# Reading a minibinder interface on a DUF3846 protein

A phenylalanine stands out on one strand of the target, a DUF3846 domain-containing protein. The site also takes in a short helix, several leucines and a scattering of arginines.

Target: MARIEVHPDRVVVRLTASERALALRRRDVVISREAITSAVITDDPWVWLRGVRAFGAHLPRRLALGTWRSLGGRDFIVARSGRPAIVIDLDAPNGAETEPGWVAEYDDFARVILSTSHASELITALRLSDGDDVFTADTDD

Starting minibinder, 67 residues: QPLYAFFFGYESSEEEAREKLIELIKLFKKFYKEAKDKDDKEFDKEILEIMEKALKSGRYYFIPPPQ

Predicted structure:
């Protein structure tokens, strides 16, 4: 199971070797905490999938690992049946990623979906609460 | 019937997808043997069983035909 680390400035999704192989991704996912706009716990991650699979593995309602692409950007998915998931939405940084020669510090995913048995603990670590005050203007963005 | 685009999208040729599936089965046999975490080991076993059934049947398990 992917492990999720919450740091002061970022969230790191540490993929297992098996997850890297299925997702066709060599490195961990690193997203900016300041870019997170919402996080929601769901028992049905499959309805949150959007766009088309760019690469990775998909077994409908069983497994989704990899990158999905839509008009809103790219989504990263690590979802398995039989456990809750967290859906993280982000302000995708269009300009930084499209610059030639730029090596981004953070991945530019617009949504990250992660199956985890620790969804409530993760929400607490992100300092999310019900409502809109967790990712308001008090975070540097 | 669906093509063998299980892990590489619909753009992969059937033969290329089959070769990659065989390679993944070999890789997941190694992952399963080496996994120490119980959840990781069970995941590798589940994936391995799915991939082996797909190879034997010639069908995508993520889009199985009606039975």
């Amino acid at each position: 199971m992917a492990r999720i680390e919450v740091h002061p400035d970022r969230v790191v999704v540490r993929l297992t070797a098996s997850e890297r192989a299925l997702a066709l991704r060599r490195r961990d996912v690193v997203i900016s905490r300041e870019a997170i706009t919402s996080a929601v716990i769901t028992d049905d991650p499959w309805v949150w999938l959007r766009g088309v699979r760019a690469f990775g593995a998909h077994l409908p309602r069983r497994l989704a690992l990899g990158t999905w692409r839509s008009l809103g950007g790219r989504d990263f998915i690590v979802a398995r049946s039989g456990r809750p998931a967290i859906v993280i939405d982000l302000d995708a940084p269009n300009g930084a990623e499209t610059e030639p020669g730029w090596v981004a510090e953070y991945d530019d995913f617009a949504r990250v979906i992660l199956s985890t048995s620790h969804a409530s603990e993760l929400i607490t670590a992100l300092r999310l609460s019900d409502g809109d005050d967790v990712f308001t203007a008090d975070t540097d963005d | 019937q669906p093509l063998y685009a299980f892990f590489f999208g619909y753009e992969s040729s059937e033969e290329e997808a089959r070769e990659k599936l065989i390679e993944l089965i070999k890789l997941f046999k190694k992952f399963y043997k080496e996994a120490k975490d119980k959840d990781d080991k069970e995941f590798d076993k589940e994936i391995l069983e799915i991939m082996e059934k797909a190879l034997k049947s010639g069908r995508y398990y993520f889009i199985p035909p009606p039975q």

All structures and binding effects here are computed rather than measured, and they may be mistaken.

At the start, the binder's first strand meets target R53 and L59. Its two helices lie against target S18 and L22, and acidic side chains on the second helix reach target R62, R80 and R83.

## The second helix and the arginines

Is the D39N candidate predicted to be a stronger binder than the starting design?

Result: No, it is predicted to be far weaker. Binder D39 forms salt bridges with target R80 and R83, and with neutral asparagine there the binder cannot be placed reliably. This starting arrangement probably depends on the charge pairing. The starting design stays.

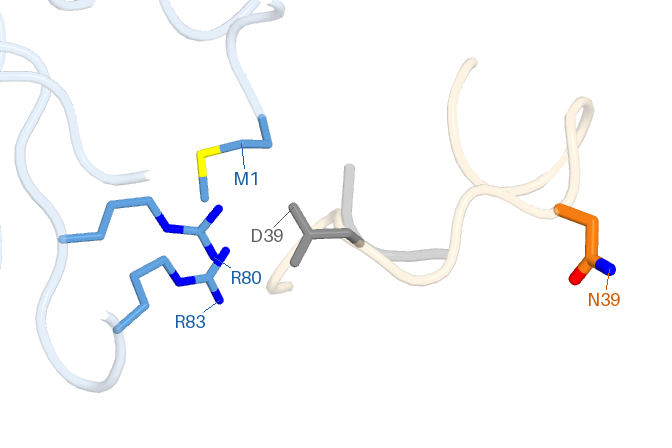
D39N, laid onto the earlier pose near target M1, R80 and R83, with the old side chain gray, the new one orange and target residues blue. Only one of the repeated predictions is pictured each time, with dashes for its possible hydrogen bonds; the text counts only contacts that most of the models share.

## The first strand and nearby loops

Where does A5F/F6Y/P65N belong: stronger binder, weaker binder or no change?

Result: A far stronger binder, by prediction. Binder positions 5 and 6 give up backbone hydrogen bonds to target R53. The new F5 rests on target A57, H58, L59 and L63, while Y6 touches target R53 and P60 and pairs its backbone with H58. Binder N65 reaches target A54 and F55, where proline had no steady contact, and binder F8 adds a backbone bond to target G56.

Strand pairing and added packing plausibly outweigh the loss of binder D39's salt bridges, though no single mutation can take the credit. This becomes the best design so far.

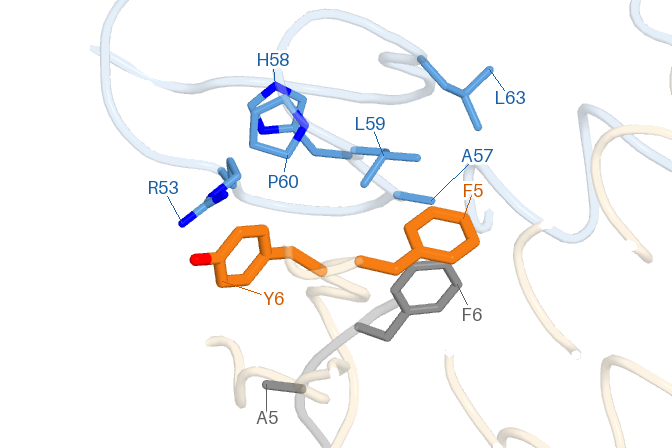
F6Y and A5F beside target R53, A57, H58, L59, P60 and L63.

Does Y6E/F8M/D40L gain or lose affinity for the target?

Result: It loses a great deal of predicted affinity. Binder E6 gains a salt bridge to target R53 but leaves P60. M8 keeps only target R53 and G56 from phenylalanine's broad footprint, and L40 replaces a hydrogen bond to target M1 with packing. The cost cannot be divided among these mutations, and none is kept.

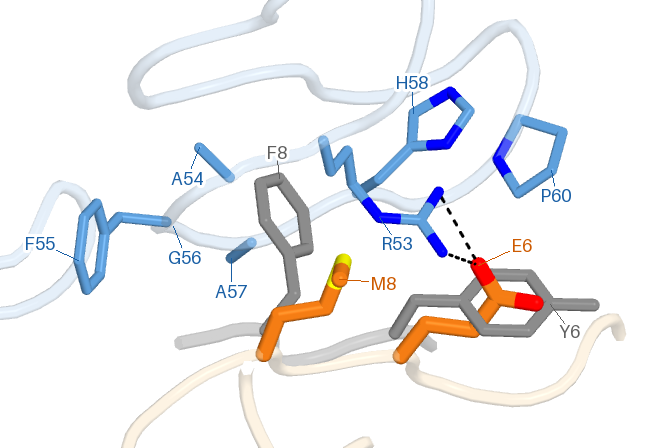
F8M and Y6E along target R53 to H58 and P60.

How does F8P alter the interaction between binder and target?

Result: The modelled interaction is enhanced. Proline, in the loop after the binder's first strand, touches only target F55 and has no backbone NH to donate. The binder shifts: its Y4 now pairs with the backbone of target H58 and touches P60, while its Y6 pairs with target G56 and lies against F55. This new strand register seems to repay the packing lost at binder positions 5 and 8. F8P joins the best design so far.

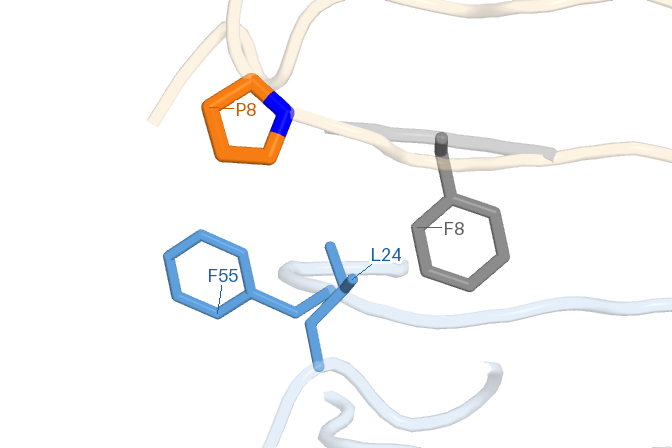
F8P near target L24 and F55, with the old binder laid onto the new pose.

Could you say whether F5A/Y6F/N65P gains or loses affinity relative to the best design so far?

Result: It is predicted to lose heavily. With these starting residues restored, the binder shifts again. Its A5 takes over from Y4 in pairing with target H58, F6 moves to target L22, A57 and L59, and P65 lets go of target A54. Binder P8 apparently needs at least part of the earlier trio to hold the register, so the trio stays.

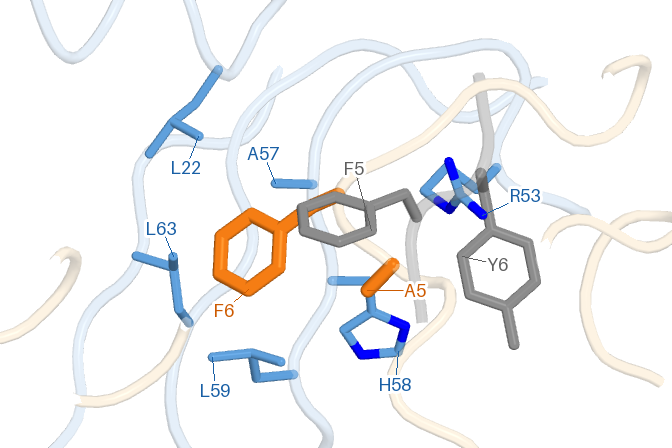
Y6F and F5A near target L22, R53 and A57 to L59, with the old binder laid onto the new pose.

## Packing along helix and strand

Is the F43W candidate a stronger binder?

Result: No, it is expected to bind about as well. On the binder's second helix, tryptophan keeps target E19, L65 and R80, trades S18 for M1 and L63, and hydrogen-bonds to E19. Binder E46 meanwhile loses its salt bridge to target R83. Either aromatic ring seems to fit, and F43 stays.

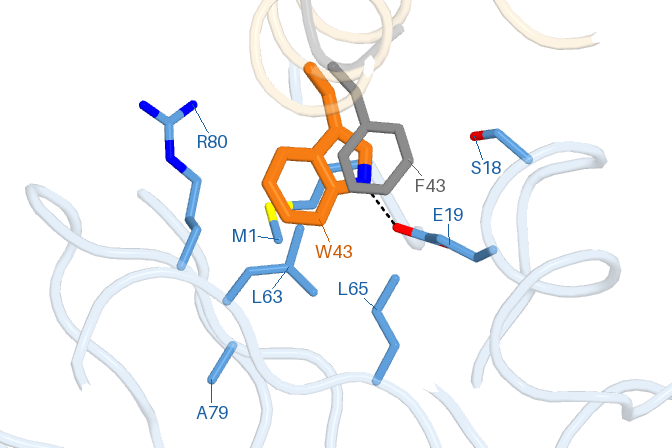
F43W among target M1, S18, E19, L63, L65 and R80.

Which describes Y6Q/P8L/I47V: stronger binder, weaker binder or no change?

Result: A much weaker binder, as computed. Binder Q6 keeps the backbone bond to target G56 and hydrogen-bonds to R53, and L8 still meets target F55. The shorter V47 loses target L63, as does binder I50. These modest changes hardly explain so large a drop, though losing tyrosine's ring or proline's rigidity may contribute. The candidate is dropped.

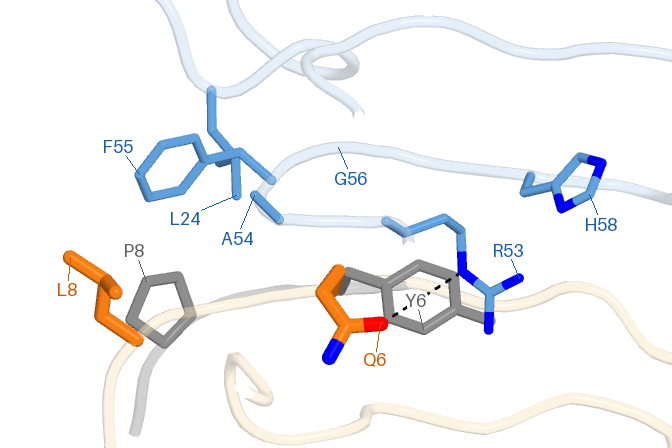
Y6Q and P8L beside target L24, R53 to G56 and H58.

## The rim and the flanking loops

Does Q1D/D37K/K38P gain or lose affinity?

Result: Neither; predicted affinity is about the same. Binder D1 still touches target P60, and position 38 has no steady contact before or after. D37K turns a salt bridge with target R3 into a meeting of like charges, perhaps offset by a new bridge to target D138. Nothing is carried forward.

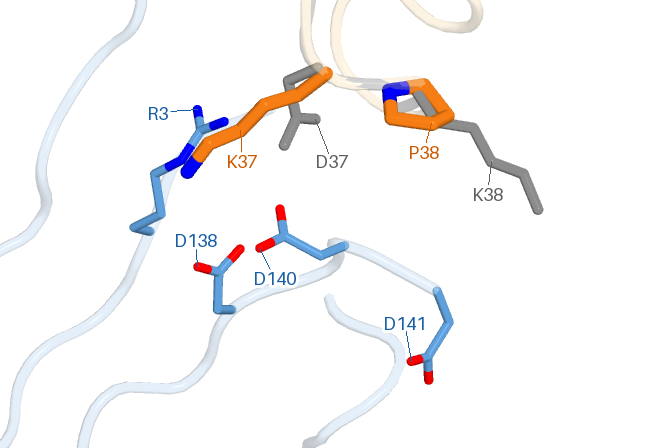
D37K and K38P near target R3, D138, D140 and D141.

What does F28N/D39R/N65F do to the interaction?

Result: The modelled interaction is diminished. Binder F28 covers target S18, A21 and L22, a patch that the small, polar asparagine only grazes. Binder R39 meets target M1 and T139, while F65 lies on target A54 and F55 without asparagine's hydrogen bond. Lost helix packing is a plausible cause, though it is not isolated. The mutations are set aside.

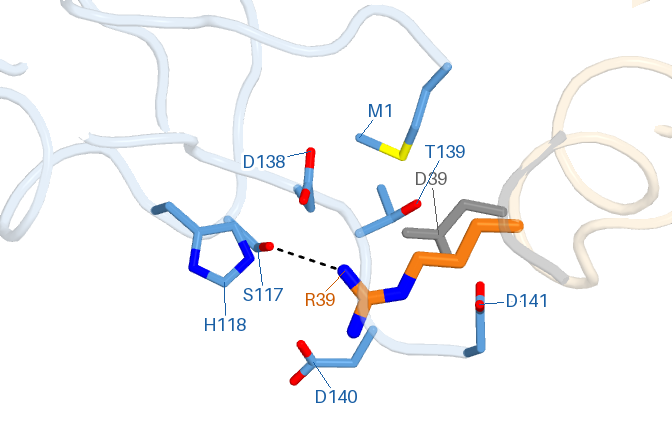
D39R near target M1 and D138 to D141.

Compared with the best design so far, would you expect F7Y/D44N/N65S to gain or lose affinity?

Result: Neither gain nor loss is predicted. Binder N44 preserves the hydrogen bond to target S18, and S65 the one to the backbone of target A54, suggesting that other small polar groups can do these jobs. Binder Y7 only brushes target L24 and F55. The design stays as it is.

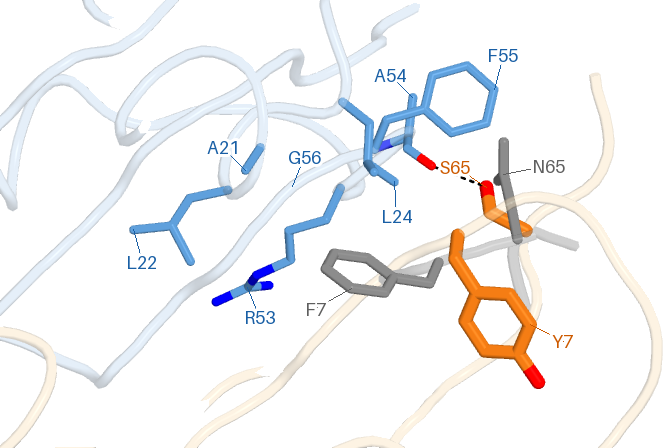
F7Y and N65S near target L22, L24 and R53 to G56.

Is F5Y/F7V/L27I a stronger binder?

Result: No, it is computed to be far weaker. Binder Y5 leaves target A57, V7 loses target L24, and I27 gives up a faint contact with target A21. The backbone bonds from binder Y4 and Y6 to target H58 and G56 also vanish, so disrupted strand pairing may be responsible. The candidate is discarded.

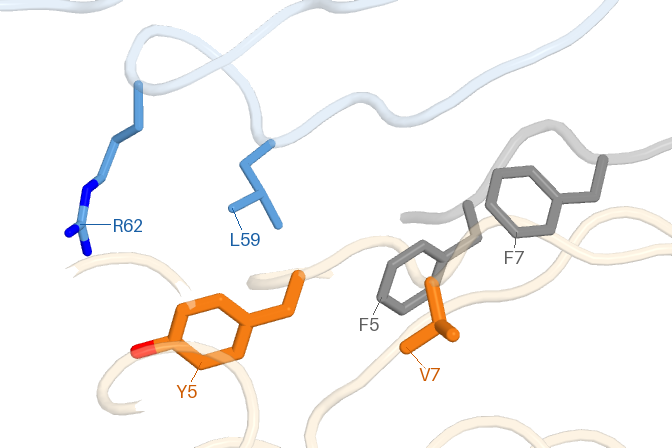
F5Y and F7V with target L59 and R62, the old binder laid onto the new pose.

Which bin fits F7Y/D39N/E42A: stronger, weaker or no change?

Result: No appreciable change in predicted binding. Binder Y7 again skims target L24, A42 forfeits a salt bridge to target R80, and N39 rests on target M1. D39N was costly in the starting design, but D39 no longer bridges the target arginines, which probably explains the tolerance. None of these mutations is adopted.

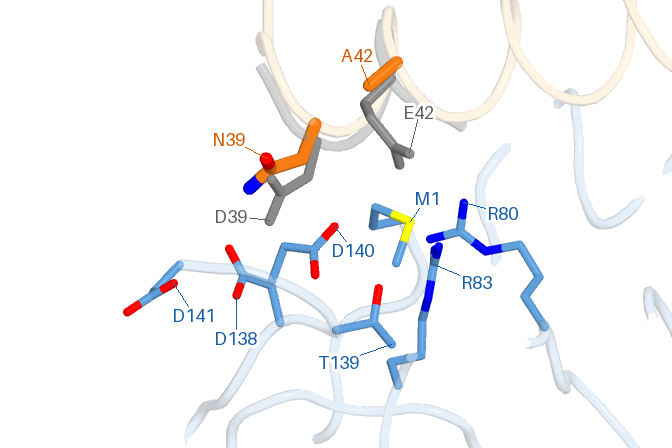
D39N and E42A near target M1, R80 and R83.

Does L3F/K38L/N65L gain or lose affinity?

Result: Neither; computed affinity holds about level. Binder F3 spreads over target A57, H58, L59 and L63, while binder L38 finds no steady partner. Leucine at binder position 65 exchanges a hydrogen bond for packing across target A54 and F55. Losses elsewhere, including binder F7 on target L24, may cancel the gains. The design is unchanged.

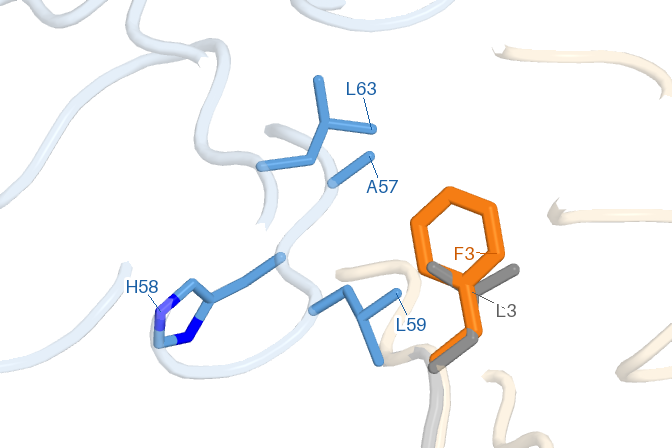
L3F against target A57, H58, L59 and L63.

## The helical face and the chain ends

How does F31L/D37E/I50R alter the interaction?

Result: The predicted interaction is greatly diminished, with no dependable placement of the binder. In the best design so far, F31 covers target A17 and S18, D37 pairs with target R3, and I50 sits among target L59, R62 and L63. Arginine at position 50 would bring charge to those leucines, beside a like charge, although the other mutations could also hurt. All are rejected.

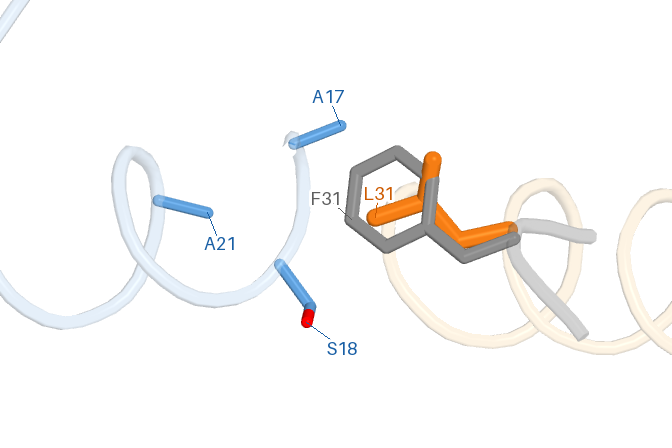
F31L beside target A17, S18 and A21.

Can you tell whether Q1V/F7V/Q67M gains or loses affinity against the best design so far?

Result: It loses much of its predicted affinity. Binder V1 leaves target P60, V7 leaves target L24, and M67 loses glancing contacts with target F55 and R69. Both candidates containing F7V fare badly while those with F7Y hold level, which suggests, without proving, that position 7 needs a ring. The candidate is not kept.

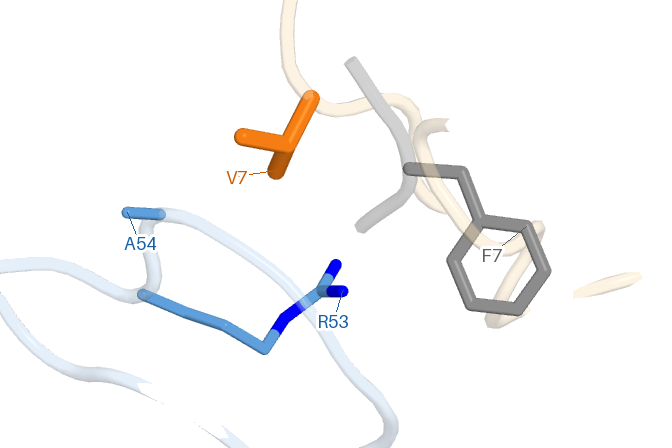
F7V near target R53 and A54, with the old binder laid onto the new pose.

Is Q1N/L3D/F43S a stronger binder?

Result: No, it is predicted to be far weaker, and no trustworthy complex emerges. Serine removes the binder ring that lay on target S18, E19, L65 and R80. L3D introduces charge near target L59, and Q1N shortens the side chain that met target P60. Lost hydrophobic packing is a reasonable guess at the cause. The design stays.

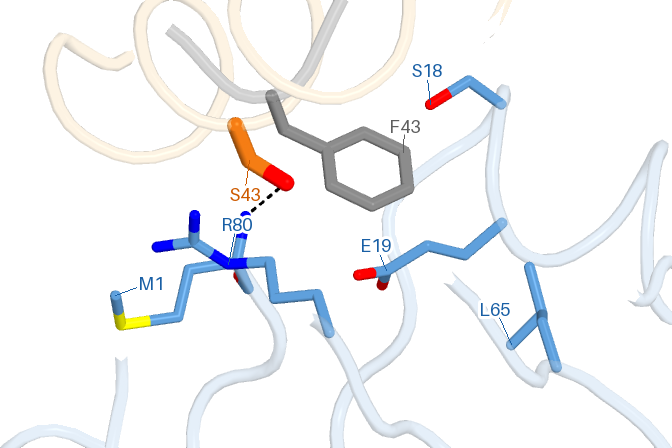
F43S among target M1, S18, E19, L65 and R80.

How would you classify D39W: stronger binder, weaker binder or no change?

Result: Essentially no change is predicted. Binder D39 only grazes target M1, whereas tryptophan lies against target M1 and D140. Extra contact at this rim appears to be worth little, and D39 stays.

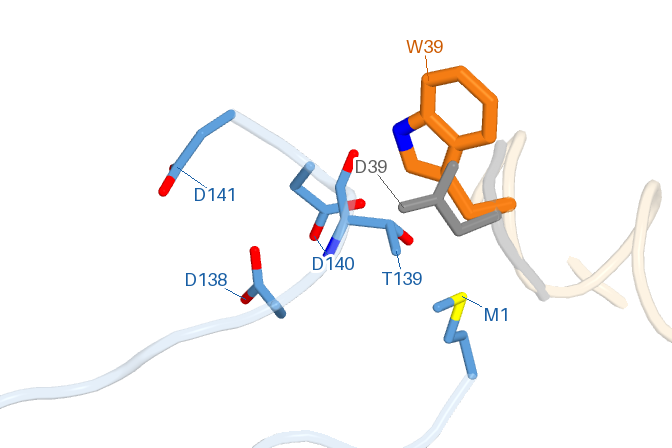
D39W beside target M1 and D138 to D141.

## The whole interface

The best design overall carries A5F/F6Y/F8P/P65N. Its interface is confidently modelled, and it is predicted to bind far better than the start.

Final design: QPLYFYFPGYESSEEEAREKLIELIKLFKKFYKEAKDKDDKEFDKEILEIMEKALKSGRYYFIPNPQ

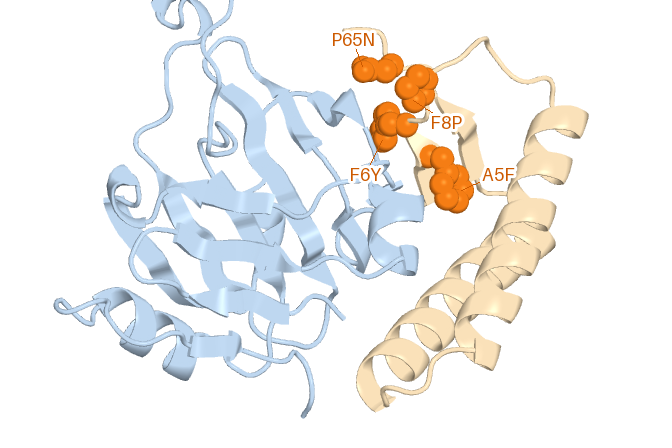
The final complex, with the target pale blue, the binder pale orange and side chains that differ from the start as orange spheres.

The predictions favor a binder strand that pairs through Y4 and Y6 with the backbone of target H58 and G56. They favor aromatic side chains at binder positions 5 to 7, facing target A57, R53, F55 and L24, followed by proline at position 8 against target F55. On the binder helices, they favor large hydrophobic residues: F28 and F31 over the target's short helix, phenylalanine or tryptophan at 43, and I47 and I50 against target L22, L59 and L63. Most of these preferences are inferred from grouped mutations.

Binder position 65 accepts asparagine, serine or leucine, and positions 37 to 39 and 42 appear permissive once the strand is paired. The changes to avoid, by prediction, are those that disturb the strand register, put valine at position 7, replace the helical packing residues with small or charged ones, or remove a rim charge while the pose still relies on it.